The target is a DNA ligase D 3'-phosphoesterase domain-containing protein.

Target sequence: MDKYRFVVHEHNARRAGLHYDLRLEMDGVLKDWAFRKPLPLEPGVKRYGVQQEDHDLYWLDFEGEIEEGYGAGTMKIWDKGEYEVLERTPDKMVLMFHGSKLKGKYVMLRFKDGWLFFKV

Starting nanobody, numbered sequentially along the chain: EVQLVESGGGLVQPGGSLTLSCAASGSGFSLYDMAWYRQAPGKKRELVAGIESDGTKAYMDSVKGRFTISRDNAKNSVYLQMNSLRAEDTAVYYCAAHRKLPSGRFVPYWGQGTLVTVSS

Here is the predicted structure of the unmutated complex.
């Protein structure tokens, strides 16, 4: 099973406020979902996130400041590591995470105009 | 295809300043996200600062407040103003251009690099 990289950025944006960007190396880009709360570390909690524009892979190691433009604020790495894709359809992904915080099996499931993210 | 040529590197004392330039050839410069990377001897190439096509600027914590990135679309150029230089900033600095292909993938183009040495 191929492993891919991920990062979760804690983004303290001046305009949008504090949120968490889950970024997955997938299809040669970073697929990006914004969550208003920290991602779940235990089963029983489902987080709702909204998919954002794809980002370049150079964001994988970014920790710093965005001074101007959309998303201005600070960005810190909340978690990073590798993950594996166990299942993928247009509406559902089952992922195995090997991060410092995100560890184990997670589901990403399309819901309303966004996605649910939870540990199983 | 774009070609990138860095200039402005040299020897400078700690606390000094230096301006790097990157001239791009080819069409579509205003559509590219541009970045500066650096590679010190024996180390991996690391991101320093980026400037997206929309003008959004991002800085790694190691250079925030000391380095300023800018671009001039009319001159097909990107710049890195480096102030308060430290020995740790010694590296070959690379300009990079990132373009999103119609397929959705990002393809980086690299310059040849310019050496910056910070030494007493």
């Amino acid at each position: 099973m191929d492993k891919y990289r991920f990062v979760v950025h804690e983004h303290n944006a001046r305009r949008a406020g504090l949120h968490y960007d889950l970024r997955l190396e997938m299809d040669g880009v970073l697929k990006d979902w914004a969550f208003r709360k920290p991602l779940p570390l235990e089963p029983g909690v489902k987080r709702y996130g909204v998919q954002q524009e794809d980002h370049d892979l150079y964001w994988l190691d970014f920790e710093g400041e965005i001074e101007e433009g959309y998303g201005a604020g600070t960005m810190k790495i909340w978690d990073k590591g590798e993950y594996e894709v166990l299942e993928r359809t247009p509406d559902k992904m089952v992922l195995m995470f090997h991060g410092s915080k995100l560890k184990g099996k997670y589901v990403m499931l399309r819901f309303k105009d966004g996605w649910l993210f939870f540990k199983v | 295809e774009v070609q990138l040529v860095e200039s402005g590197g040299g020897l400078v004392q700690p606390g000094g300043s230096l301006t790097l330039s990157c001239a791009a050839s080819g069409s579509g410069f205003s559509l590219y996200d541009m970045a500066w990377y650096r590679q010190a001897p024996g180390k991996k190439r690391e991101l320093v600062a980026g400037i997206e096509s929309d003008g959004t600027k991002a800085y790694m914590d190691s250079v925030k407040g000391r380095f300023t990135i800018s671009r001039d679309n009319a001159k097909n150029s990107v710049y890195l103003q480096m102030n308060s230089l430290r020995a740790e900033d010694t590296a070959v600095y690379y300009c990079a251009a990132h373009r999103k292909l119609p397929s959705g993938r990002f393809v980086p183009y690299w310059g040849q690099g310019t050496l910056v040495t910070v030494s007493s």

All structures and binding effects described here are computed predictions, not experimental measurements.

Round 1 makes the substitution T56->I in the binder's CDR2, where the threonine only grazes target I66, E68 and G69. The variant is predicted to lose affinity. It has no reliable modelled placement on the target, so contacts cannot explain the loss, though a larger, nonpolar side chain may fit poorly here. The starting design remains the parent sequence, the one on which the next substitution is made.

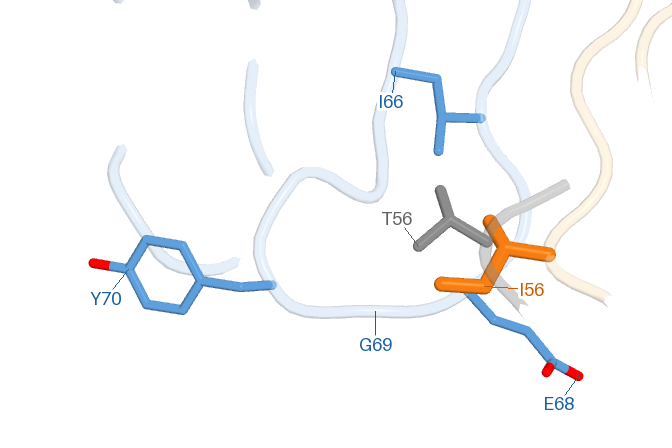
T56->I beside target I66, E68, G69 and Y70, with the old side chain gray, the new one orange and target residues blue. Throughout, dashed lines are the polar contacts of just the one model drawn; the discussion ignores those that don't recur across predictions.

Round 2 tries A58->L in CDR2, where the alanine rests against target W59 and F62. Were the binder to take on this leucine, the expected result would be better binding. L58 keeps both aromatic contacts and also reaches target I66, while binder E52 gains a hydrogen bond to target Y58. The longer aliphatic side chain probably fills a hydrophobic patch that a methyl group only partly covers. L58 joins the parent sequence.

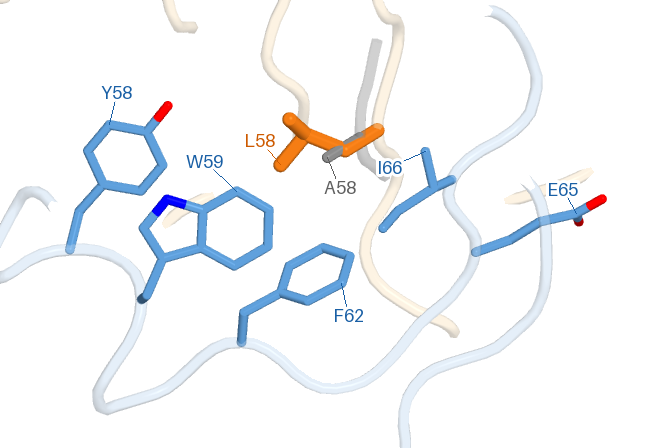
A58->L with target Y58, W59, F62 and I66.

Round 3 replaces that leucine, with its contacts to target W59, F62 and I66, by L58->K. Checked in silico, this looks like a large downgrade, and no trustworthy complex emerges. Lysine likely brings a charge into a nonpolar patch, where it would shed water with little compensation. Leucine stays.

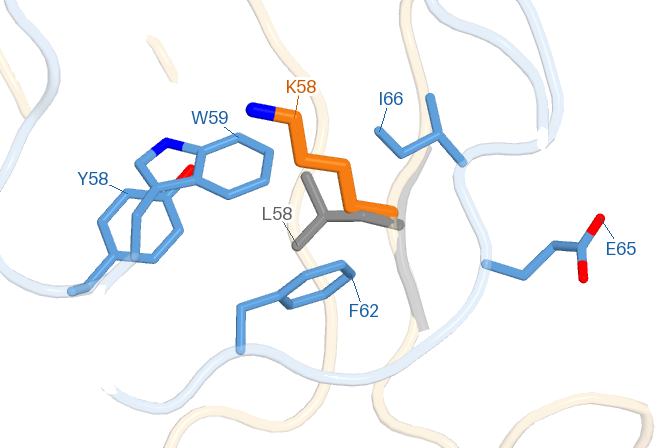
L58->K with target W59, F62, E65 and I66.

Round 4 tests L58->Y, again replacing the leucine that meets target W59, F62 and I66. The tyrosine variant is predicted to bind more weakly than the parent sequence and is dropped. Its position on the target is uncertain, but a rigid ring with a polar tip may not fit where leucine does. An aromatic patch does not necessarily call for an aromatic partner.

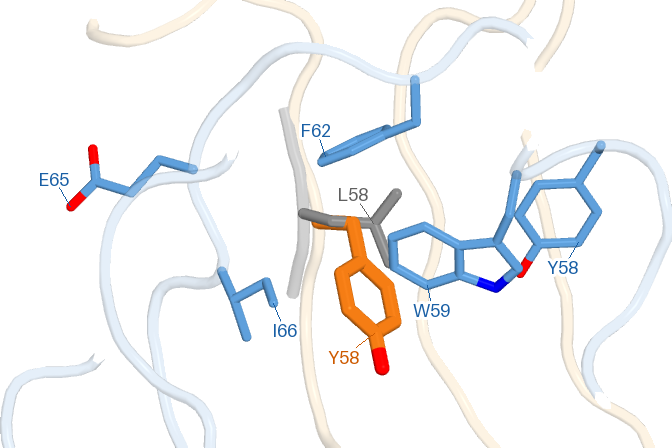
L58->Y with target Y58, W59, F62 and I66.

Round 5 puts L58->P against the same three hydrophobic target residues. With this proline, the binder would suffer a large loss of predicted binding. No dependable bound structure is available. Proline probably gives up leucine's reach, and its constrained backbone may distort the strand in which binder K57 and Y59 hydrogen-bond to the target's backbone. L58 is retained.

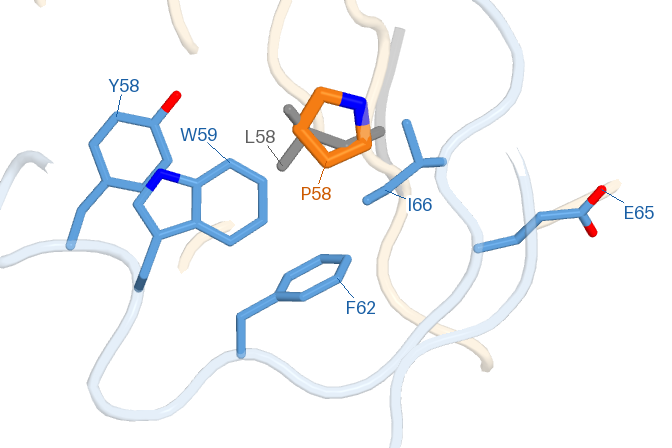
L58->P with target W59, F62, E65 and I66.

Round 6 repeats T56->I, now with L58 in place; the threonine still only brushes target I66, E68 and G69. By computation it looks like a downgrade, again without a well-defined complex. Better packing at binder position 58 apparently does not make isoleucine more welcome at 56, and threonine stays.

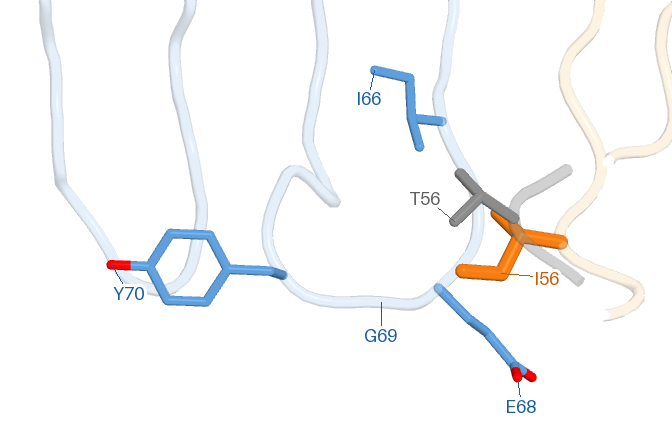
T56->I in the L58 binder, near target I66, E68, G69 and Y70.

Round 7 makes K57->I in CDR2, where the lysine shares a backbone-to-backbone hydrogen bond with target E67. This variant is expected to lose a great deal of affinity and is not kept. Its contacts cannot be assigned reliably. Isoleucine could in principle make the same backbone bond, so the side chain seems to matter: a positive charge may suit the acidic surroundings of target E67 and E68.

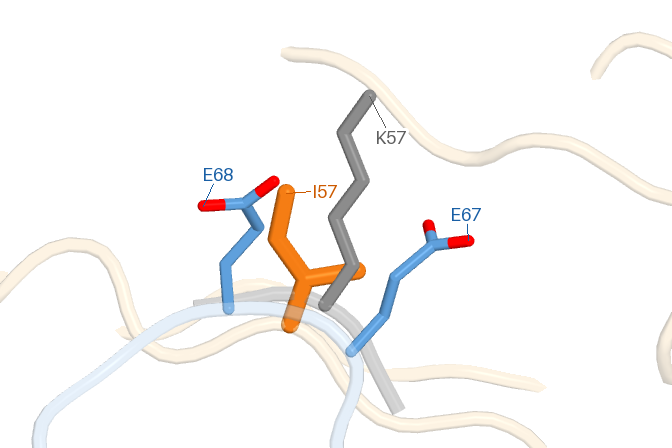
K57->I beside target E67 and E68.

Round 8 tries T56->Y, at the threonine lightly touching target I66, E68 and G69. Were the binder to adopt it, modelled binding would fall sharply, and no convincing bound arrangement is found. Together with isoleucine, tyrosine suggests that this position has little room for bulk. The parent sequence is unchanged.

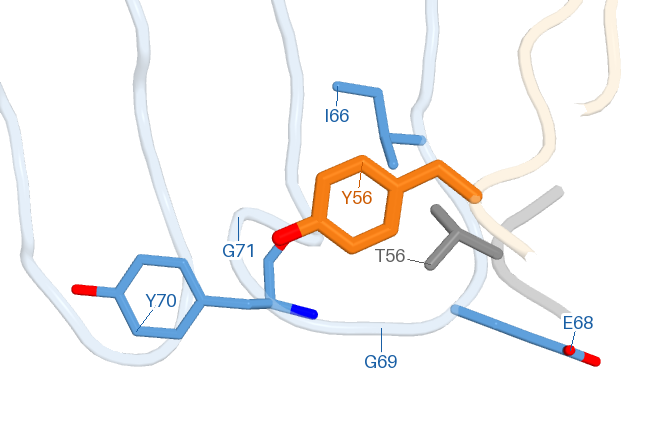
T56->Y with target I66, E68, G69, Y70 and G71.

Round 9 makes E52->L in CDR2, replacing the glutamate that hydrogen-bonds to target Y58. In silico, this looks like an upgrade. L52 makes only glancing contact with that tyrosine, but binder T56 now packs against target E68, and binder K64 recovers a salt bridge to target E65 that the starting design had. Removing a negative charge near an acidic surface plausibly outweighs the lost hydrogen bond. L52 is carried forward with L58.

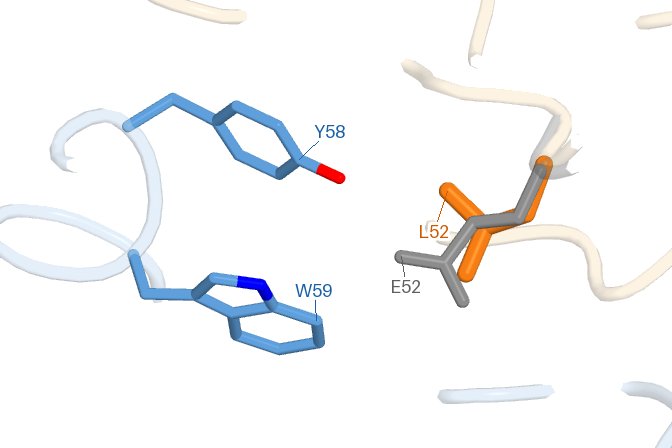
E52->L beside target Y58 and W59.

Round 10 moves to CDR3 with F106->V. The phenylalanine lies against target V29, D54, H55 and D56. The valine variant is predicted to lose much of its affinity, and it cannot be placed on the target with confidence. Valine is hydrophobic too, but probably too short to span the surface that the ring covers. F106 stays.

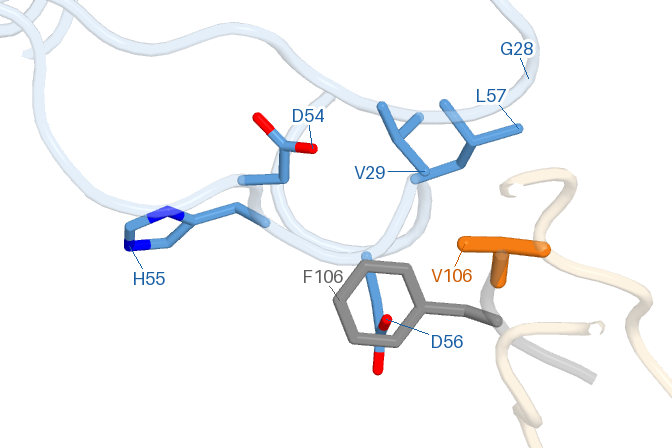
F106->V with target V29, D54, H55 and D56.

Round 11 tests T56->S, where the threonine now rests on target E68. Taking on serine would leave predicted binding about the same. S56 hydrogen-bonds to the backbone of target E68, which may offset the packing lost with the methyl group. Small hydroxyl-bearing residues thus seem to suit this site better than bulky ones. With no clear gain, the parent sequence keeps T56.

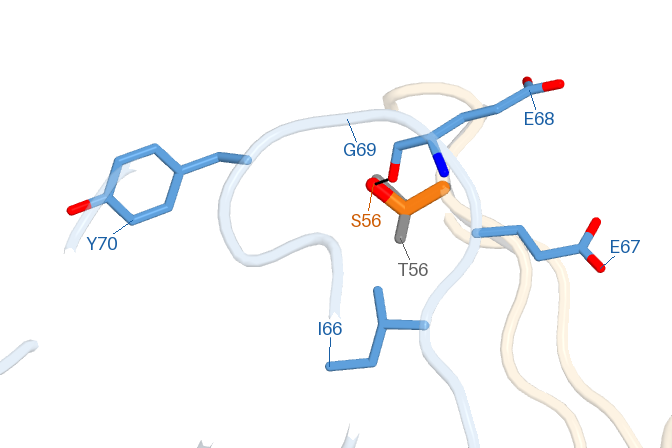
T56->S with target I66, E67, E68 and G69.

Round 12 makes H98->R in CDR3, where the histidine hydrogen-bonds to target D56 and leans on target Y58. Computationally, it looks like a downgrade. R98 packs against both residues and forms a salt bridge with target D56, yet binder F106 loses its contact with target D54. Accommodating the long arginine may disturb nearby packing by more than the ion pair repays. Histidine is retained.

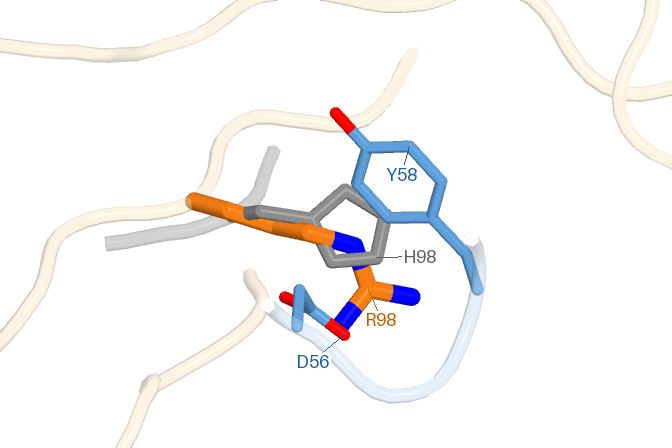
H98->R beside target D56 and Y58.

Round 13 tries F106->A, at the ring that covers target V29, D54, H55 and D56. The alanine variant is expected to bind far more weakly and is discarded. It yields no credible complex, but it agrees with the valine result in suggesting that this surface needs a large side chain.

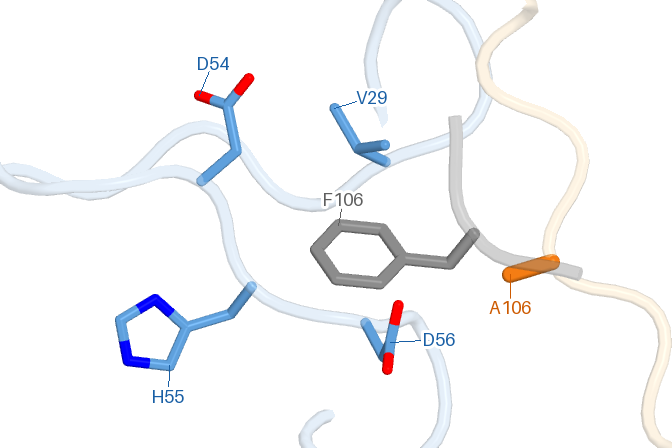
F106->A with target V29, D54, H55 and D56.

Round 14 makes P108->A in CDR3, where the proline has no persistent contact with the target. Were the binder to take on alanine here, the predicted result would be a large improvement in binding. A108 makes no lasting contact either. Elsewhere, binder D33 in CDR1 gains a hydrogen bond to target Y58, and binder T56 stops packing against target E68. These shifts hardly explain so large a gain; releasing proline's backbone constraint may let CDR3 settle more favorably. A108 enters the parent sequence.

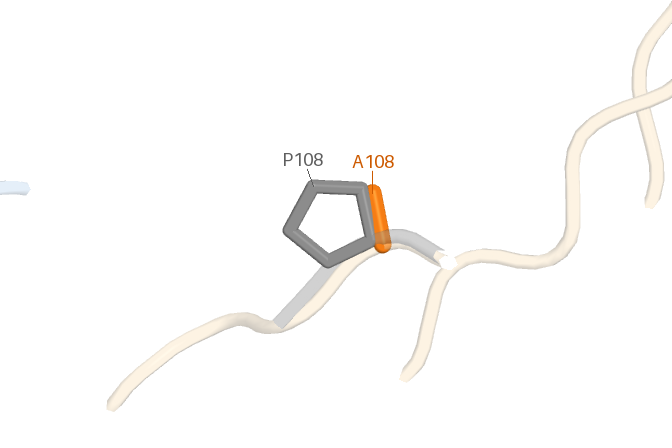
P108->A, with no target residue near enough to be drawn.

Round 15 reverses a CDR3 charge with R105->E, at an arginine lacking any stable target contact. Checked in silico, it looks like a wash. E105 does not engage the target either, and probably lies too far from its acidic groups for the charge to matter. R105 stays.

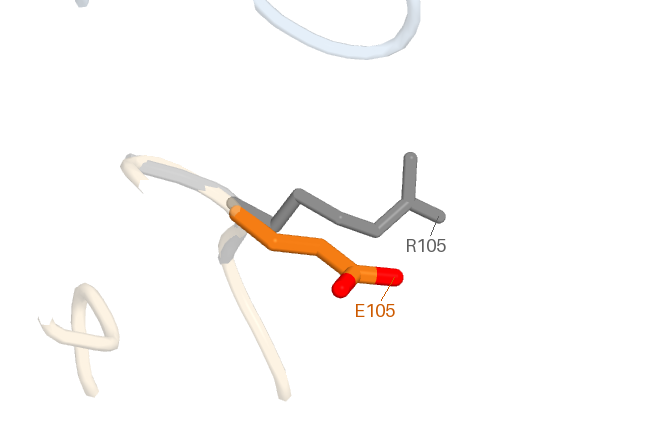
R105->E, with no target residue close enough to appear.

Round 16 tests H98->D; in the current parent sequence the histidine packs against target Y58. This variant is predicted to lose affinity heavily. D98 lacks that packing and sits close to target D56, so repulsion between carboxylates likely adds to the cost. Since arginine also fares worse than histidine, shape appears to count here as well as charge. H98 stays.

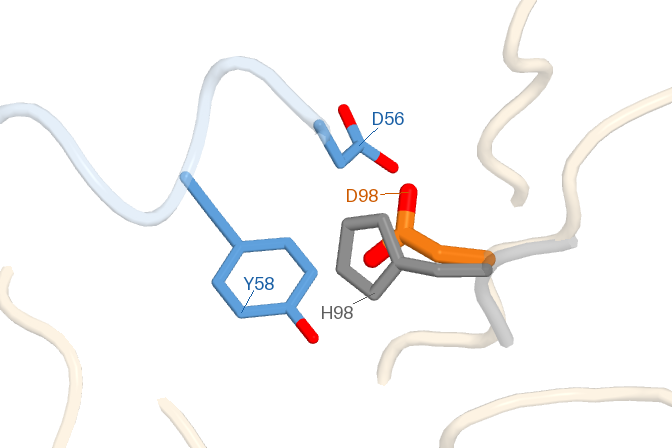
H98->D beside target D56 and Y58.

Round 17 makes G104->A in CDR3, where the glycine just skims target V29. Adding the methyl group would bring essentially no change in computed binding. A104 touches target V29 just as lightly, suggesting that the methyl is tolerated but finds little to pack against. Glycine is kept.

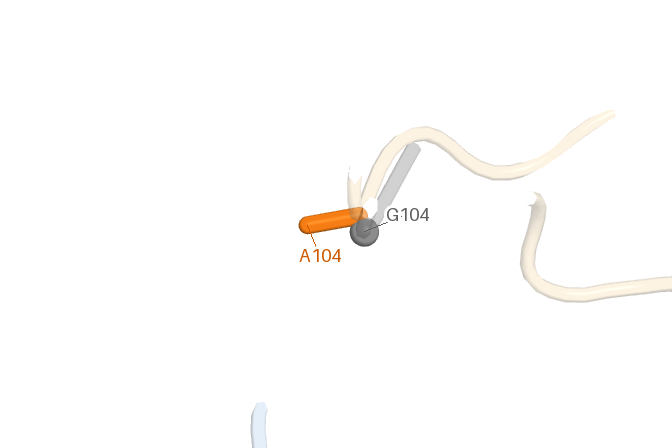
G104->A, shown without any target residues.

The best design overall comes from round 14 and carries E52->L/A58->L/P108->A. It is predicted to bind far better than the starting nanobody, with a confidently modelled interface.

Final sequence: EVQLVESGGGLVQPGGSLTLSCAASGSGFSLYDMAWYRQAPGKKRELVAGILSDGTKLYMDSVKGRFTISRDNAKNSVYLQMNSLRAEDTAVYYCAAHRKLPSGRFVAYWGQGTLVTVSS

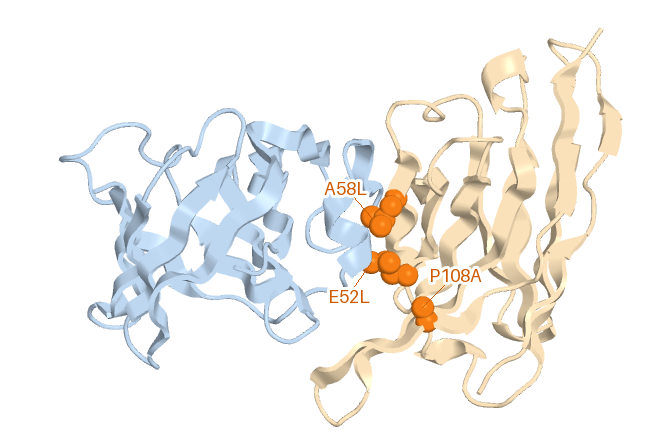
The final complex, with the target pale blue, the binder pale orange and the side chains changed by E52->L/A58->L/P108->A as orange spheres.

The predictions favor a binder that pairs its backbone with the target's acidic stretch: binder K57, Y59 and D61 hydrogen-bond to target E67, E65 and E63, respectively. Beside this pairing, they favor a medium-sized aliphatic residue, leucine, at binder position 58 to cover target W59, F62 and I66, with binder M60 also resting on target F62. In CDR3, they favor the large ring of F106 over target V29 and D54 to D56, and histidine at 98 against target Y58, which also hydrogen-bonds to binder D33.

Charge appears to matter according to its location. Binder K44 and K64 form salt bridges with target D61 and E65, though neither lysine is varied here. On the binder, lysine is preferred to isoleucine at 57, and leucine to glutamate at 52, while 105 accepts either charge. Away from direct contact, alanine is strongly preferred to proline at 108. The binder changes that the predictions advise against are bulk at 56; lysine, tyrosine or proline at 58; arginine and especially aspartate at 98; and small side chains at 106.